How a nanobody meets a helix, a loop and a strand

The surface covered here is a mostly greasy patch where helices, a connecting loop and a strand of the target come together, with polar groups around the edge. The target is a putative cell division protein from Gammaproteobacteria, and the sequence shown may be only one domain of it. The binder is a nanobody, a single antibody domain that reaches its target mainly through three loops, CDR1, CDR2 and CDR3. Every structure and ranking below was computed by a structure prediction model; nobody has measured binding.

Each candidate alters the template, meaning the best design so far, and replaces it only if it ranks higher. Residues are counted sequentially along each chain shown, not by an antibody numbering scheme.

Target: MNNQGQAFTPRELANYEHLPQLFGPQRAQQQVMQQYQALSQMLRPLGFSIARLELRERGSWFLTTGAGSSGPGIELLLGRDRLVEKMRRFIAIYDKTLKEQITNIASVDLRYANGLAVGWREPAAPTTAKPAVAKN
Starting nanobody, the first template: QVKLEESGGGLVQAGRSLRLSCAASEHLDNFILIGWFRQAPGKERESVAVILNFEGSISYADSVKGRFTISRDNAKKTLYLQMNSLKPEDTAVYYCAAILVGSRREFSWGQGTQVTVSS

Structure prediction before any mutation:
Amino acid sequence: MNNQGQAFTPRELANYEHLPQLFGPQRAQQQVMQQYQALSQMLRPLGFSIARLELRERGSWFLTTGAGSSGPGIELLLGRDRLVEKMRRFIAIYDKTLKEQITNIASVDLRYANGLAVGWREPAAPTTAKPAVAKN
Amino acid sequence: QVKLEESGGGLVQAGRSLRLSCAASEHLDNFILIGWFRQAPGKERESVAVILNFEGSISYADSVKGRFTISRDNAKKTLYLQMNSLKPEDTAVYYCAAILVGSRREFSWGQGTQVTVSS
């Protein structure tokens, strides 16, 4: 055990293995926390947790859901702004069309004015599920 | 680098109170969590009271519920632990510890402050 400020794993740290990974520039740490709290509140009723939320230096937001009974985590590409609006769009489309296929979804790109694009997992190559919006 | 500095420990008779302080080098809302941990002689370090900012809750060890209260002063970047009705089994080194946003879930630890509760 090391008391000199280095990270150590006491038994108590096992109680915190569910902690999200939150990343962002130093100037934006509070913003990342606030967005995590807002987005987590929206996703919790669907049974999603947030494993990672990252604001990259160029201003784009990336979110990864936690792995669970619904399969591996899913990456959401949220772009630069209007994250809550984009999350509502994901939730609406998830409820209507995606939930029965959720274990085959690797990513959802929400960087469009309308709609979204789904990236399917490679081993279960999609049987021509039609994305709402063409990529790019 | 996060700096955490505890103060307020000492020798106190059972049944009395102490208040611990932890001065942080970062705004307290920048931590995923921040809290108090303790290590008694011959025992493993354990959590005492933790503010879980990421989910907006506070967690207390069962052994201290109703006696200890965690609080904070954001303007002073200071975390507090009010310890009432102290018992000899509360004797330990008390540590302030936190995880900062962006730190890969690594705890930063203070140096600790000794609390000794005599009968």
């Amino acid at each position: 055990m090391n008391n000199q400020g280095q990270a150590f794993t006491p038994r108590e740290l096992a109680n915190y293995e569910h902690l999200p990974q939150l990343f962002g520039p130093q100037r934006a740490q509070q913003q990342v926390m606030q967005q995590y709290q807002a987005l987590s509140q929206m996703l919790r009723p669907l049974g999603f947790s947030i494993a990672r939320l990252e604001l990259r230096e160029r201003g784009s937001w990336f979110l990864t859901t936690g792995a669970g009974s619904s399969g591996p985590g899913i990456e959401l590409l949220l772009g630069r702004d209007r994250l809550v609006e984009k999350m509502r769009r994901f939730i609406a489309i998830y409820d209507k069309t995606l939930k029965e296929q959720i274990t085959n979804i690797a990513s959802v790109d929400l960087r469009y004015a309308n709609g979204l694009a789904v990236g399917w997992r490679e081993p279960a190559a999609p049987t021509t599920a039609k994305p709402a919006v063409a990529k790019n | 680098q996060v700096k955490l500095e505890e103060s307020g420990g000492g020798l106190v008779q059972a049944g009395r109170s102490l208040r611990l302080s932890c001065a942080a080098s970062e705004h307290l809302d920048n931590f995923i969590l921040i809290g108090w941990f303790r290590q008694a002689p011959g025992k493993e370090r354990e959590s005492v009271a933790v503010i879980l900012n990421f989910e907006g809750s506070i967690s207390y060890a069962d052994s201290v519920k109703g006696r200890f209260t965690i609080s904070r002063d954001n303007a002073k970047k200071t975390l507090y632990l009010q310890m009432n009705s102290l018992k000899p089994e509360d004797t330990a080194v008390y540590y302030c510890a936190a995880i900062l946003v962006g730190s890969r879930r690594e705890f930063s630890w203070g140096q600790g402050t000794q609390v000794t509760v005599s009968s």

What happens if two neighbors in CDR1 change together, Ile32 to Phe and Leu33 to Lys? In the template, Ile32 packs against the target's Leu22 and Met33, while Leu33 lies on Tyr16 and Leu19. The candidate is far inferior by the score, and the model no longer places the binder with confidence, so there are no new contacts to read. A likely problem is the charge that Lys33 brings to a greasy spot.

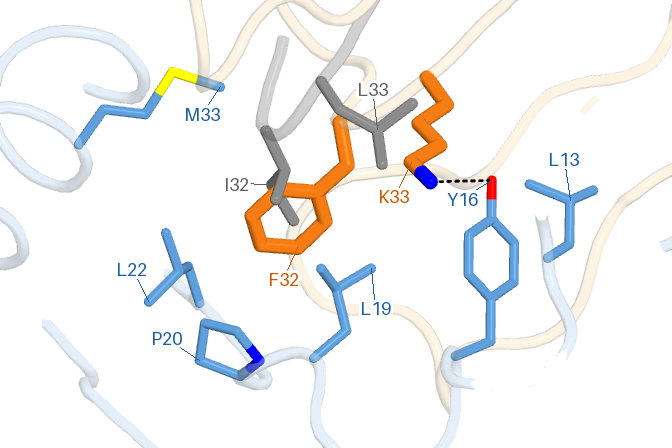
Ile32 to Phe and Leu33 to Lys (old side chains gray, new ones orange), with target residues including Tyr16, Leu19, Leu22 and Met33 in blue. The close-ups each come from a single predicted structure, whose polar contacts are dashed; the description keeps to bonds found in a majority of the models.

Can CDR1 take Asn30 to Asp, Phe31 to Tyr and Ile32 to Ser, alongside Asn53 to Ile in CDR2? Asn30 hydrogen-bonds to target Gln29, Phe31 only grazes Met33, Ile32 packs on Leu22 and Met33, and Asn53 offers its backbone to Gln37. This candidate is inferior by the score. Asp30 now bonds to Gln30, and Ile53 keeps the backbone bond, but Ser32 makes only light contact. The small, polar serine probably gives up useful greasy packing.

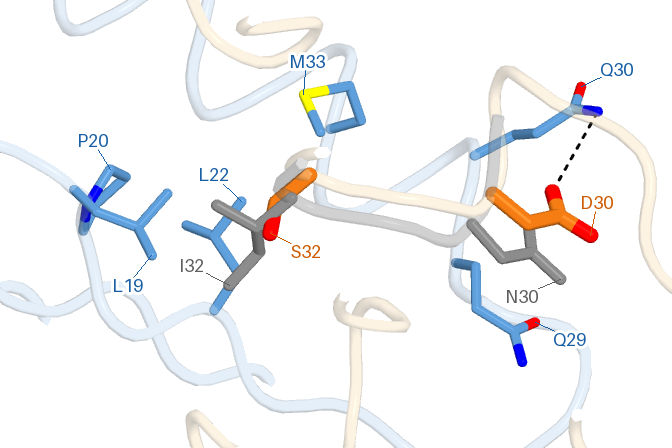
Ile32 to Ser and Asn30 to Asp, near target residues Leu22, Gln29, Gln30 and Met33.

Does a hydroxyl matter on the CDR2 ring, with Phe54 to Tyr, when His27 to Thr is made in CDR1? Phe54 packs on the target's Leu19, Pro20 and Tyr36; His27 has no steady contact. By the score the two designs are level, so the template stays. Tyr54 touches the same three residues, presumably because it keeps the aromatic ring.

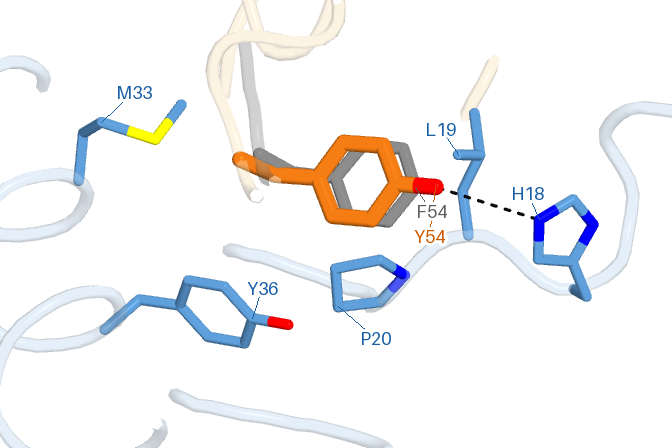
Phe54 to Tyr, near target residues Leu19, Pro20 and Tyr36.

How much side chain does CDR2 need? Here Leu52, which packs on target Tyr16, goes to Gly, and Phe54, on Leu19, Pro20 and Tyr36, goes to Ala. The result is inferior by the score. Gly52 has no steady contact and Ala54 loses Leu19, so the likely cause is lost greasy surface, though the pair can't be separated.

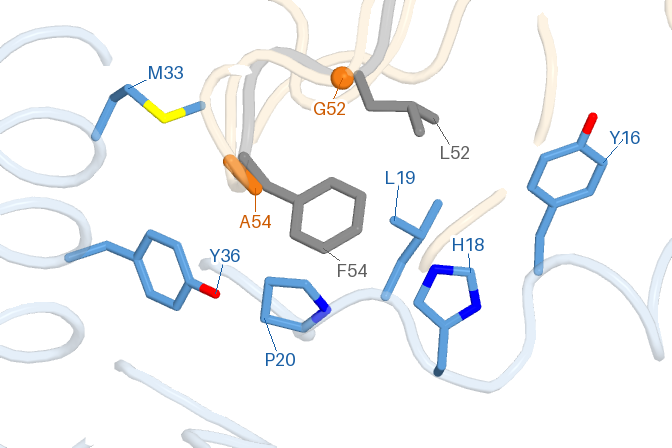
Phe54 to Ala and Leu52 to Gly, near target residues Tyr16, Leu19, Pro20 and Tyr36.

What do four mild changes add up to: Phe31 to Tyr, Phe54 to Leu, Val101 to Ile and Gly102 to Ala? Phe31 grazes Met33 and Phe54 packs on Leu19, Pro20 and Tyr36. In CDR3, Val101 packs on Leu22 and Gln29 and bonds to Gln29 through its backbone, while Gly102 pairs backbone to backbone with Leu22. The candidate ranks as inferior. Leu54 and Ile101 both reach Met33, but the Gly102 pairing with Leu22 disappears, as does Asn53's bond to Gln37. Those lost hydrogen bonds may outweigh the added packing.

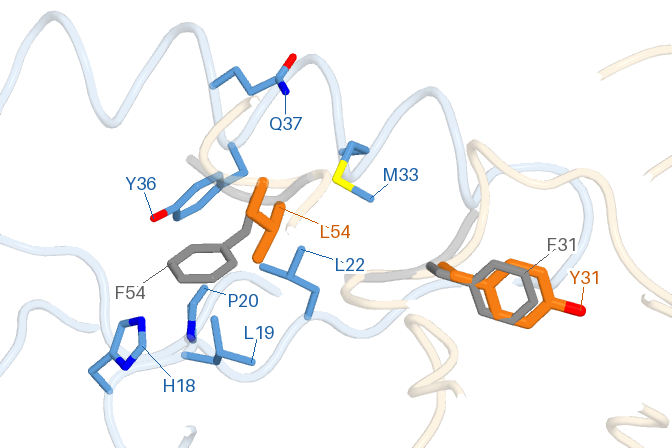
Phe54 to Leu and Phe31 to Tyr, near target residues Leu19, Pro20, Met33 and Tyr36.

Would a negative charge suit CDR2, with Asn53 to Asp, while Leu100 to Phe enlarges a CDR3 side chain? Asn53 holds Gln37 through its backbone, and Leu100 packs on Gln29. By the score, this one is inferior too. Asp53 merely brushes Gln37, and Phe100 sits loosely by Leu22 and Gln29. The weakened contacts at both sites fit the result, without showing which counts more.

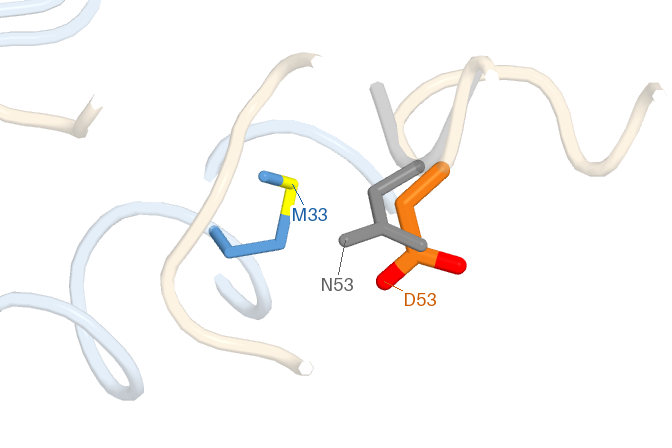
Asn53 to Asp, near target residue Met33.

What if the loops turn more polar, with Leu33 to Asn, Phe54 to Asp and Gly102 to Asn, plus Phe31 to Leu? Leu33 covers Tyr16 and Leu19, Phe54 covers Leu19, Pro20 and Tyr36, Gly102 pairs with the backbone of Leu22, and Phe31 grazes Met33. The score puts this candidate far below the template, and no reliable placement emerges. Polar Asn33 and charged Asp54 probably fit poorly against the greasy surface.

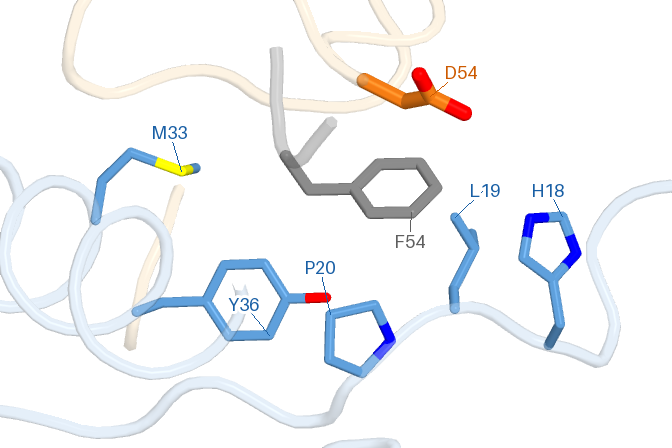
Phe54 to Asp, laid onto the template's pose, near target residues Leu19, Pro20, Met33 and Tyr36.

How do Leu33 to Ile and Gly102 to Asn fare as a pair? Leu33 rests on Tyr16 and Leu19, and Gly102 pairs with Leu22 through its backbone. This candidate is superior by the score and becomes the template, so both changes carry forward. Ile33 keeps its two contacts. Asn102 keeps the pairing, packs on Phe23, and its side chain bonds to the backbone of Gly24. That extra polar contact is a plausible source of the gain, although Val101 loses its backbone bond to Gln29.

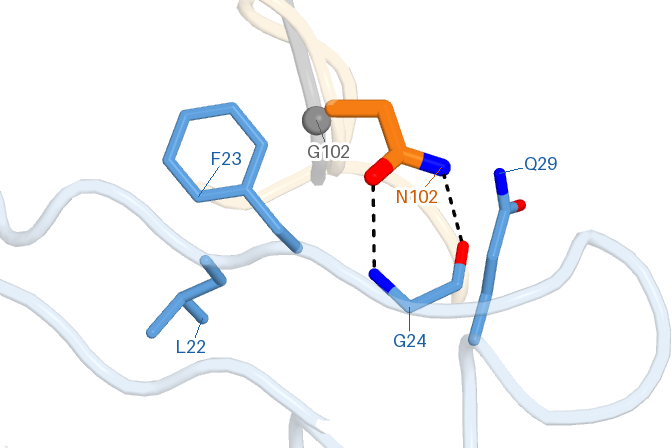
Gly102 to Asn, near target residues Leu22, Phe23, Gly24 and Gln29.

What about Val101 to Ile with Arg105 to Asn, both in CDR3? Val101 now packs on Leu22, Phe23 and Gln29; Arg105 packs on Leu19 and Gln21 and its side chain bonds to the backbone of Glu17. The answer is again superior by the score, and both changes join the template. The larger Ile101 adds Met33, while the Asn105 side chain bonds to the backbone of Leu19 and Pro20. Extra greasy contact and the new polar bonds may both help.

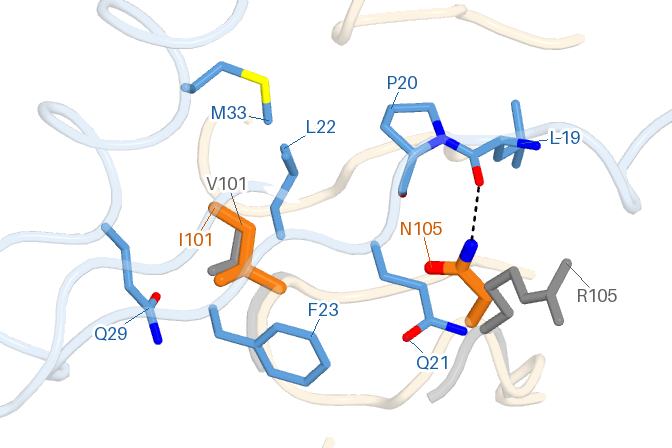
Val101 to Ile and Arg105 to Asn, near target residues Leu19, Pro20, Gln21, Leu22 and Met33.

Can greasy and polar trade places, with Phe54 to Asn and Asn105 to Leu? Phe54 lies on Leu19, Pro20 and Tyr36; Asn105 holds the backbone of Leu19 and Pro20 and packs on Gln21. The candidate is far inferior by the score. Asn54 loses Leu19, and Leu105 packs on Leu19, Pro20 and Gln21 but cannot make the side-chain hydrogen bonds. Each site seems to end up with the wrong polarity.

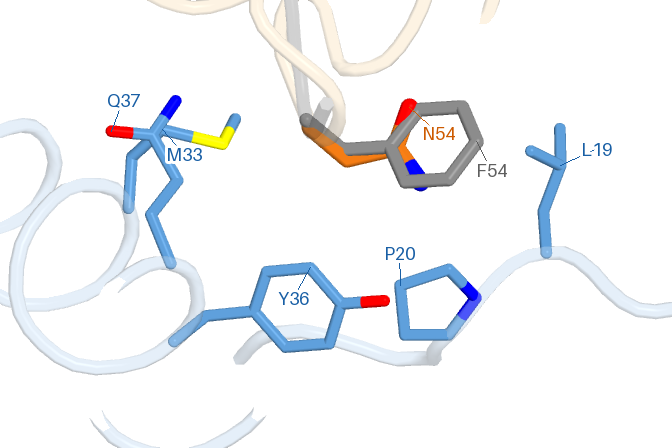
Phe54 to Asn, near target residues Leu19, Pro20, Met33 and Tyr36.

What do Asn53 to Thr, Leu100 to Pro, Arg104 to Gly and Glu106 to Lys do together? Asn53 bonds to Gln37 through its backbone and Arg104 packs on Phe23, while Leu100 and Glu106 now have no steady target contact. By the score the candidate is superior, and all four changes carry forward. Thr53 keeps the backbone bond and adds packing on Met33, a possible benefit. Gly104 only skims the target, and Pro100 and Lys106 stay out of contact, so the interface doesn't reveal what they contribute.

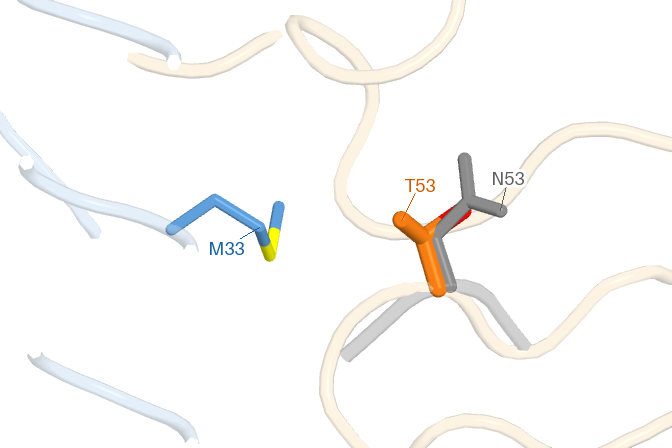
Asn53 to Thr, near target residue Met33.

Does the new template accept Phe31 to Leu, Ile32 to Asp, Thr53 to Tyr and Phe107 to Leu? Phe31 grazes Met33, Ile32 now packs on Leu19, Pro20 and Leu22, Thr53 touches Met33 and Gln37, and Phe107, late in CDR3, packs on Phe8 and Tyr16. The score is far inferior, and the model finds no dependable pose. Placing a charged Asp32 among greasy residues is a likely contributor.

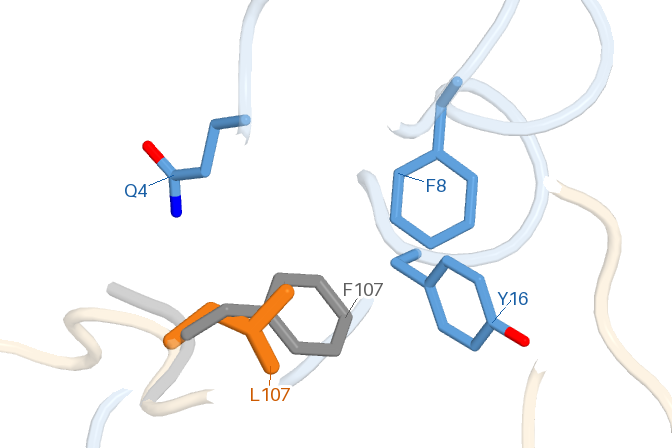
Phe107 to Leu, laid onto the template's pose, near target residues Gln4, Phe8 and Tyr16.

Could branched side chains serve, with Phe54 to Ile and Asn105 to Thr? Phe54 packs on Leu19, Pro20 and Tyr36, and Asn105 bonds to the backbone of Leu19 and Pro20. This version is inferior by the score. Ile54 gains Met33 but leaves Leu19; Thr105 still packs on Leu19 and Gln21 without those hydrogen bonds. Losing the ring and the polar bonds may both cost something.

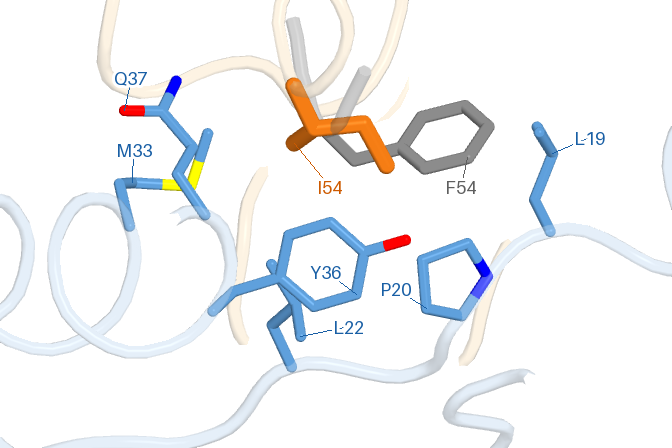
Phe54 to Ile, near target residues Leu19, Pro20, Met33 and Tyr36.

What follows from larger CDR3 side chains, Asn102 to Arg and Asn105 to Phe? Asn102 pairs with Leu22 through its backbone and reaches the backbone of Gly24 with its side chain; Asn105 does likewise with its side chain to Leu19 and Pro20. The candidate is far inferior by the score. Arg102 keeps the Gly24 bond but loses the Leu22 pairing, and Phe105 packs widely without hydrogen bonds. Even a new salt bridge from the binder's Arg45 to Glu12 doesn't compensate, perhaps because the bulkier residues disturb the polar contacts.

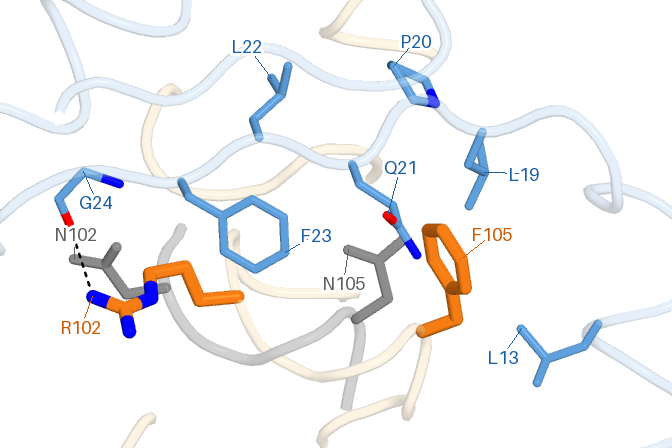
Asn105 to Phe and Asn102 to Arg, near target residues Leu19, Pro20, Leu22, Phe23 and Gly24.

Is there room for two aromatic rings, with Ile101 to Phe and Gly104 to Tyr? Ile101 packs on Leu22, Phe23, Gln29 and Met33, whereas Gly104 only skims Gln21 and Phe23. The design is inferior by the score, and the binder's pose shifts. Phe101 picks up Gly24, Gln26 and Val32 but drops Met33, and Tyr104 packs on Phe23. The added bulk may push the loop away from its earlier fit.

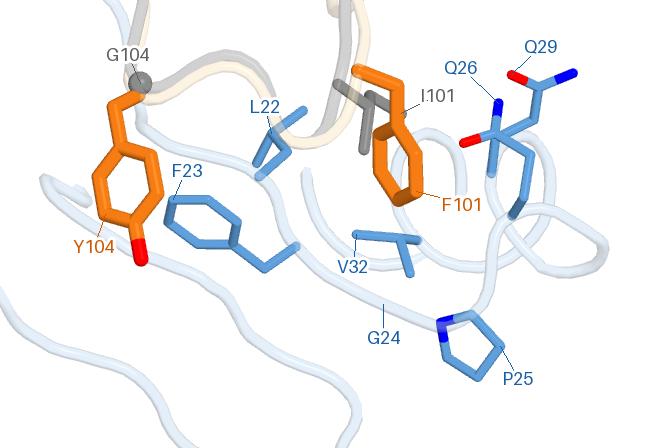
Ile101 to Phe and Gly104 to Tyr, near target residues Leu22, Phe23, Gly24, Gln29 and Val32.

How does Ile101 to Phe do in other company: Glu26 to Gln, Asn30 to His and Phe54 to Leu? Glu26 brushes Gln29, Asn30 bonds to and packs on it, Phe54 covers Leu19, Pro20 and Tyr36, and Ile101 spans Leu22, Phe23, Gln29 and Met33. The outcome is far inferior by the score. His30 keeps its contacts, and Leu54 gains Leu22, Met33 and a backbone bond to Gln37 while leaving Leu19. Phe101 again loses Met33. The contacts don't explain so large a drop.

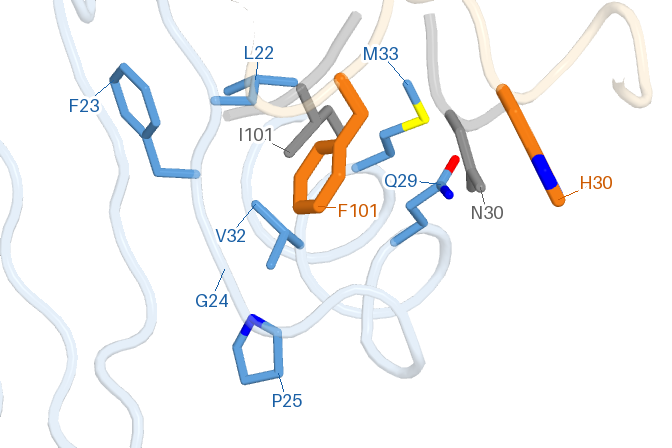
Ile101 to Phe and Asn30 to His, near target residues Leu22, Phe23, Gln29, Val32 and Met33.

What if Asn105 to Gln keeps the amide but lengthens the chain, while Phe107 to Gly removes a ring? Asn105 bonds to the backbone of Leu19 and Pro20; Phe107 packs on Phe8 and Tyr16. This candidate is inferior by the score. Gln105 loses both hydrogen bonds, Gly107 makes only slight contact, and the binder's Ile33 comes off Tyr16 and Leu19. The missing ring probably leaves greasy surface uncovered.

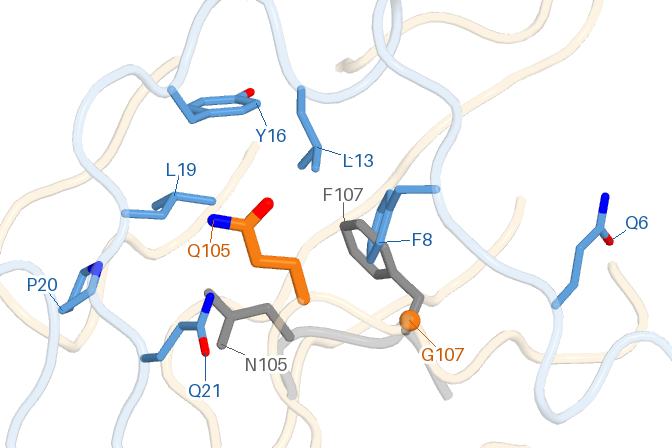
Phe107 to Gly and Asn105 to Gln, near target residues Phe8, Tyr16, Leu19, Pro20 and Gln21.

And with a greasy residue at 105, Asn105 to Ile, plus Phe31 to Val? Asn105 again supplies the bonds to Leu19 and Pro20, and Phe31 grazes Met33. The pair is inferior by the score. Val31 still grazes Met33; Ile105 packs on Leu19 and Gln21 but cannot replace the side-chain hydrogen bonds, the likelier loss.

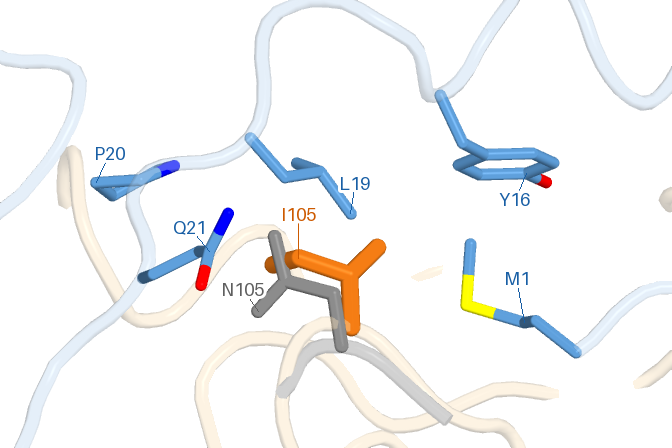
Asn105 to Ile, near target residues Leu19, Pro20 and Gln21.

The best design is therefore the template that gained Thr53, Pro100, Gly104 and Lys106, on top of Ile33, Asn102, Ile101 and Asn105. It is far superior to the starting nanobody by the score, and its predicted interface is confident.

Final nanobody: QVKLEESGGGLVQAGRSLRLSCAASEHLDNFIIIGWFRQAPGKERESVAVILTFEGSISYADSVKGRFTISRDNAKKTLYLQMNSLKPEDTAVYYCAAIPINSGNKFSWGQGTQVTVSS

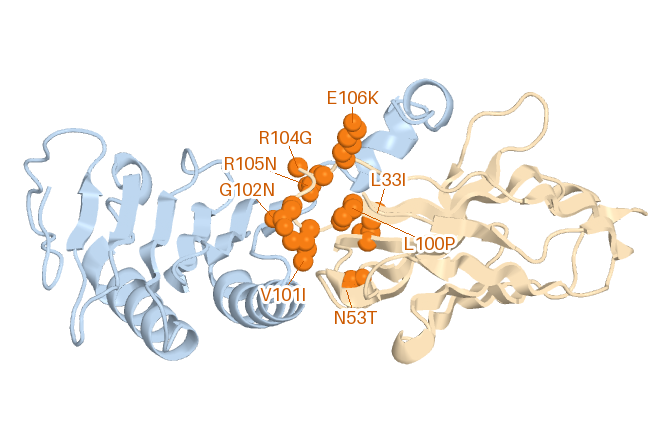
The whole final complex, with the target pale blue, the binder pale orange and the side chains that differ from the start as orange spheres.

What does this target want from a binder? The predictions favor greasy side chains at the center. At position 54, Phe and Tyr rank level, and every design with Ala, Leu, Ile, Asn or Asp there falls behind, always with other changes present. Position 33 does well with Leu or Ile, while designs with Lys or Asn fail badly. Ile32 and Phe107 also look worth keeping, since no design that replaces either one advances.

CDR3 needs a finer balance. Ile at 101 appears in the best design, and both candidates with Phe there lose ground. Asn102 and Asn105 join the hydrogen bonding to the target's backbone. At 105, Leu, Ile, Phe, Thr and even Gln all lose those bonds and rank lower, though never as lone changes. At 53, Thr adds a Met33 contact while keeping the backbone bond to Gln37.

The things to avoid, then, are charge or strong polarity against the greasy patch, extra bulk at 101 and 102, and greasy replacements for Asn105. Because every candidate combines changes, these are leads to test one at a time, not settled rules.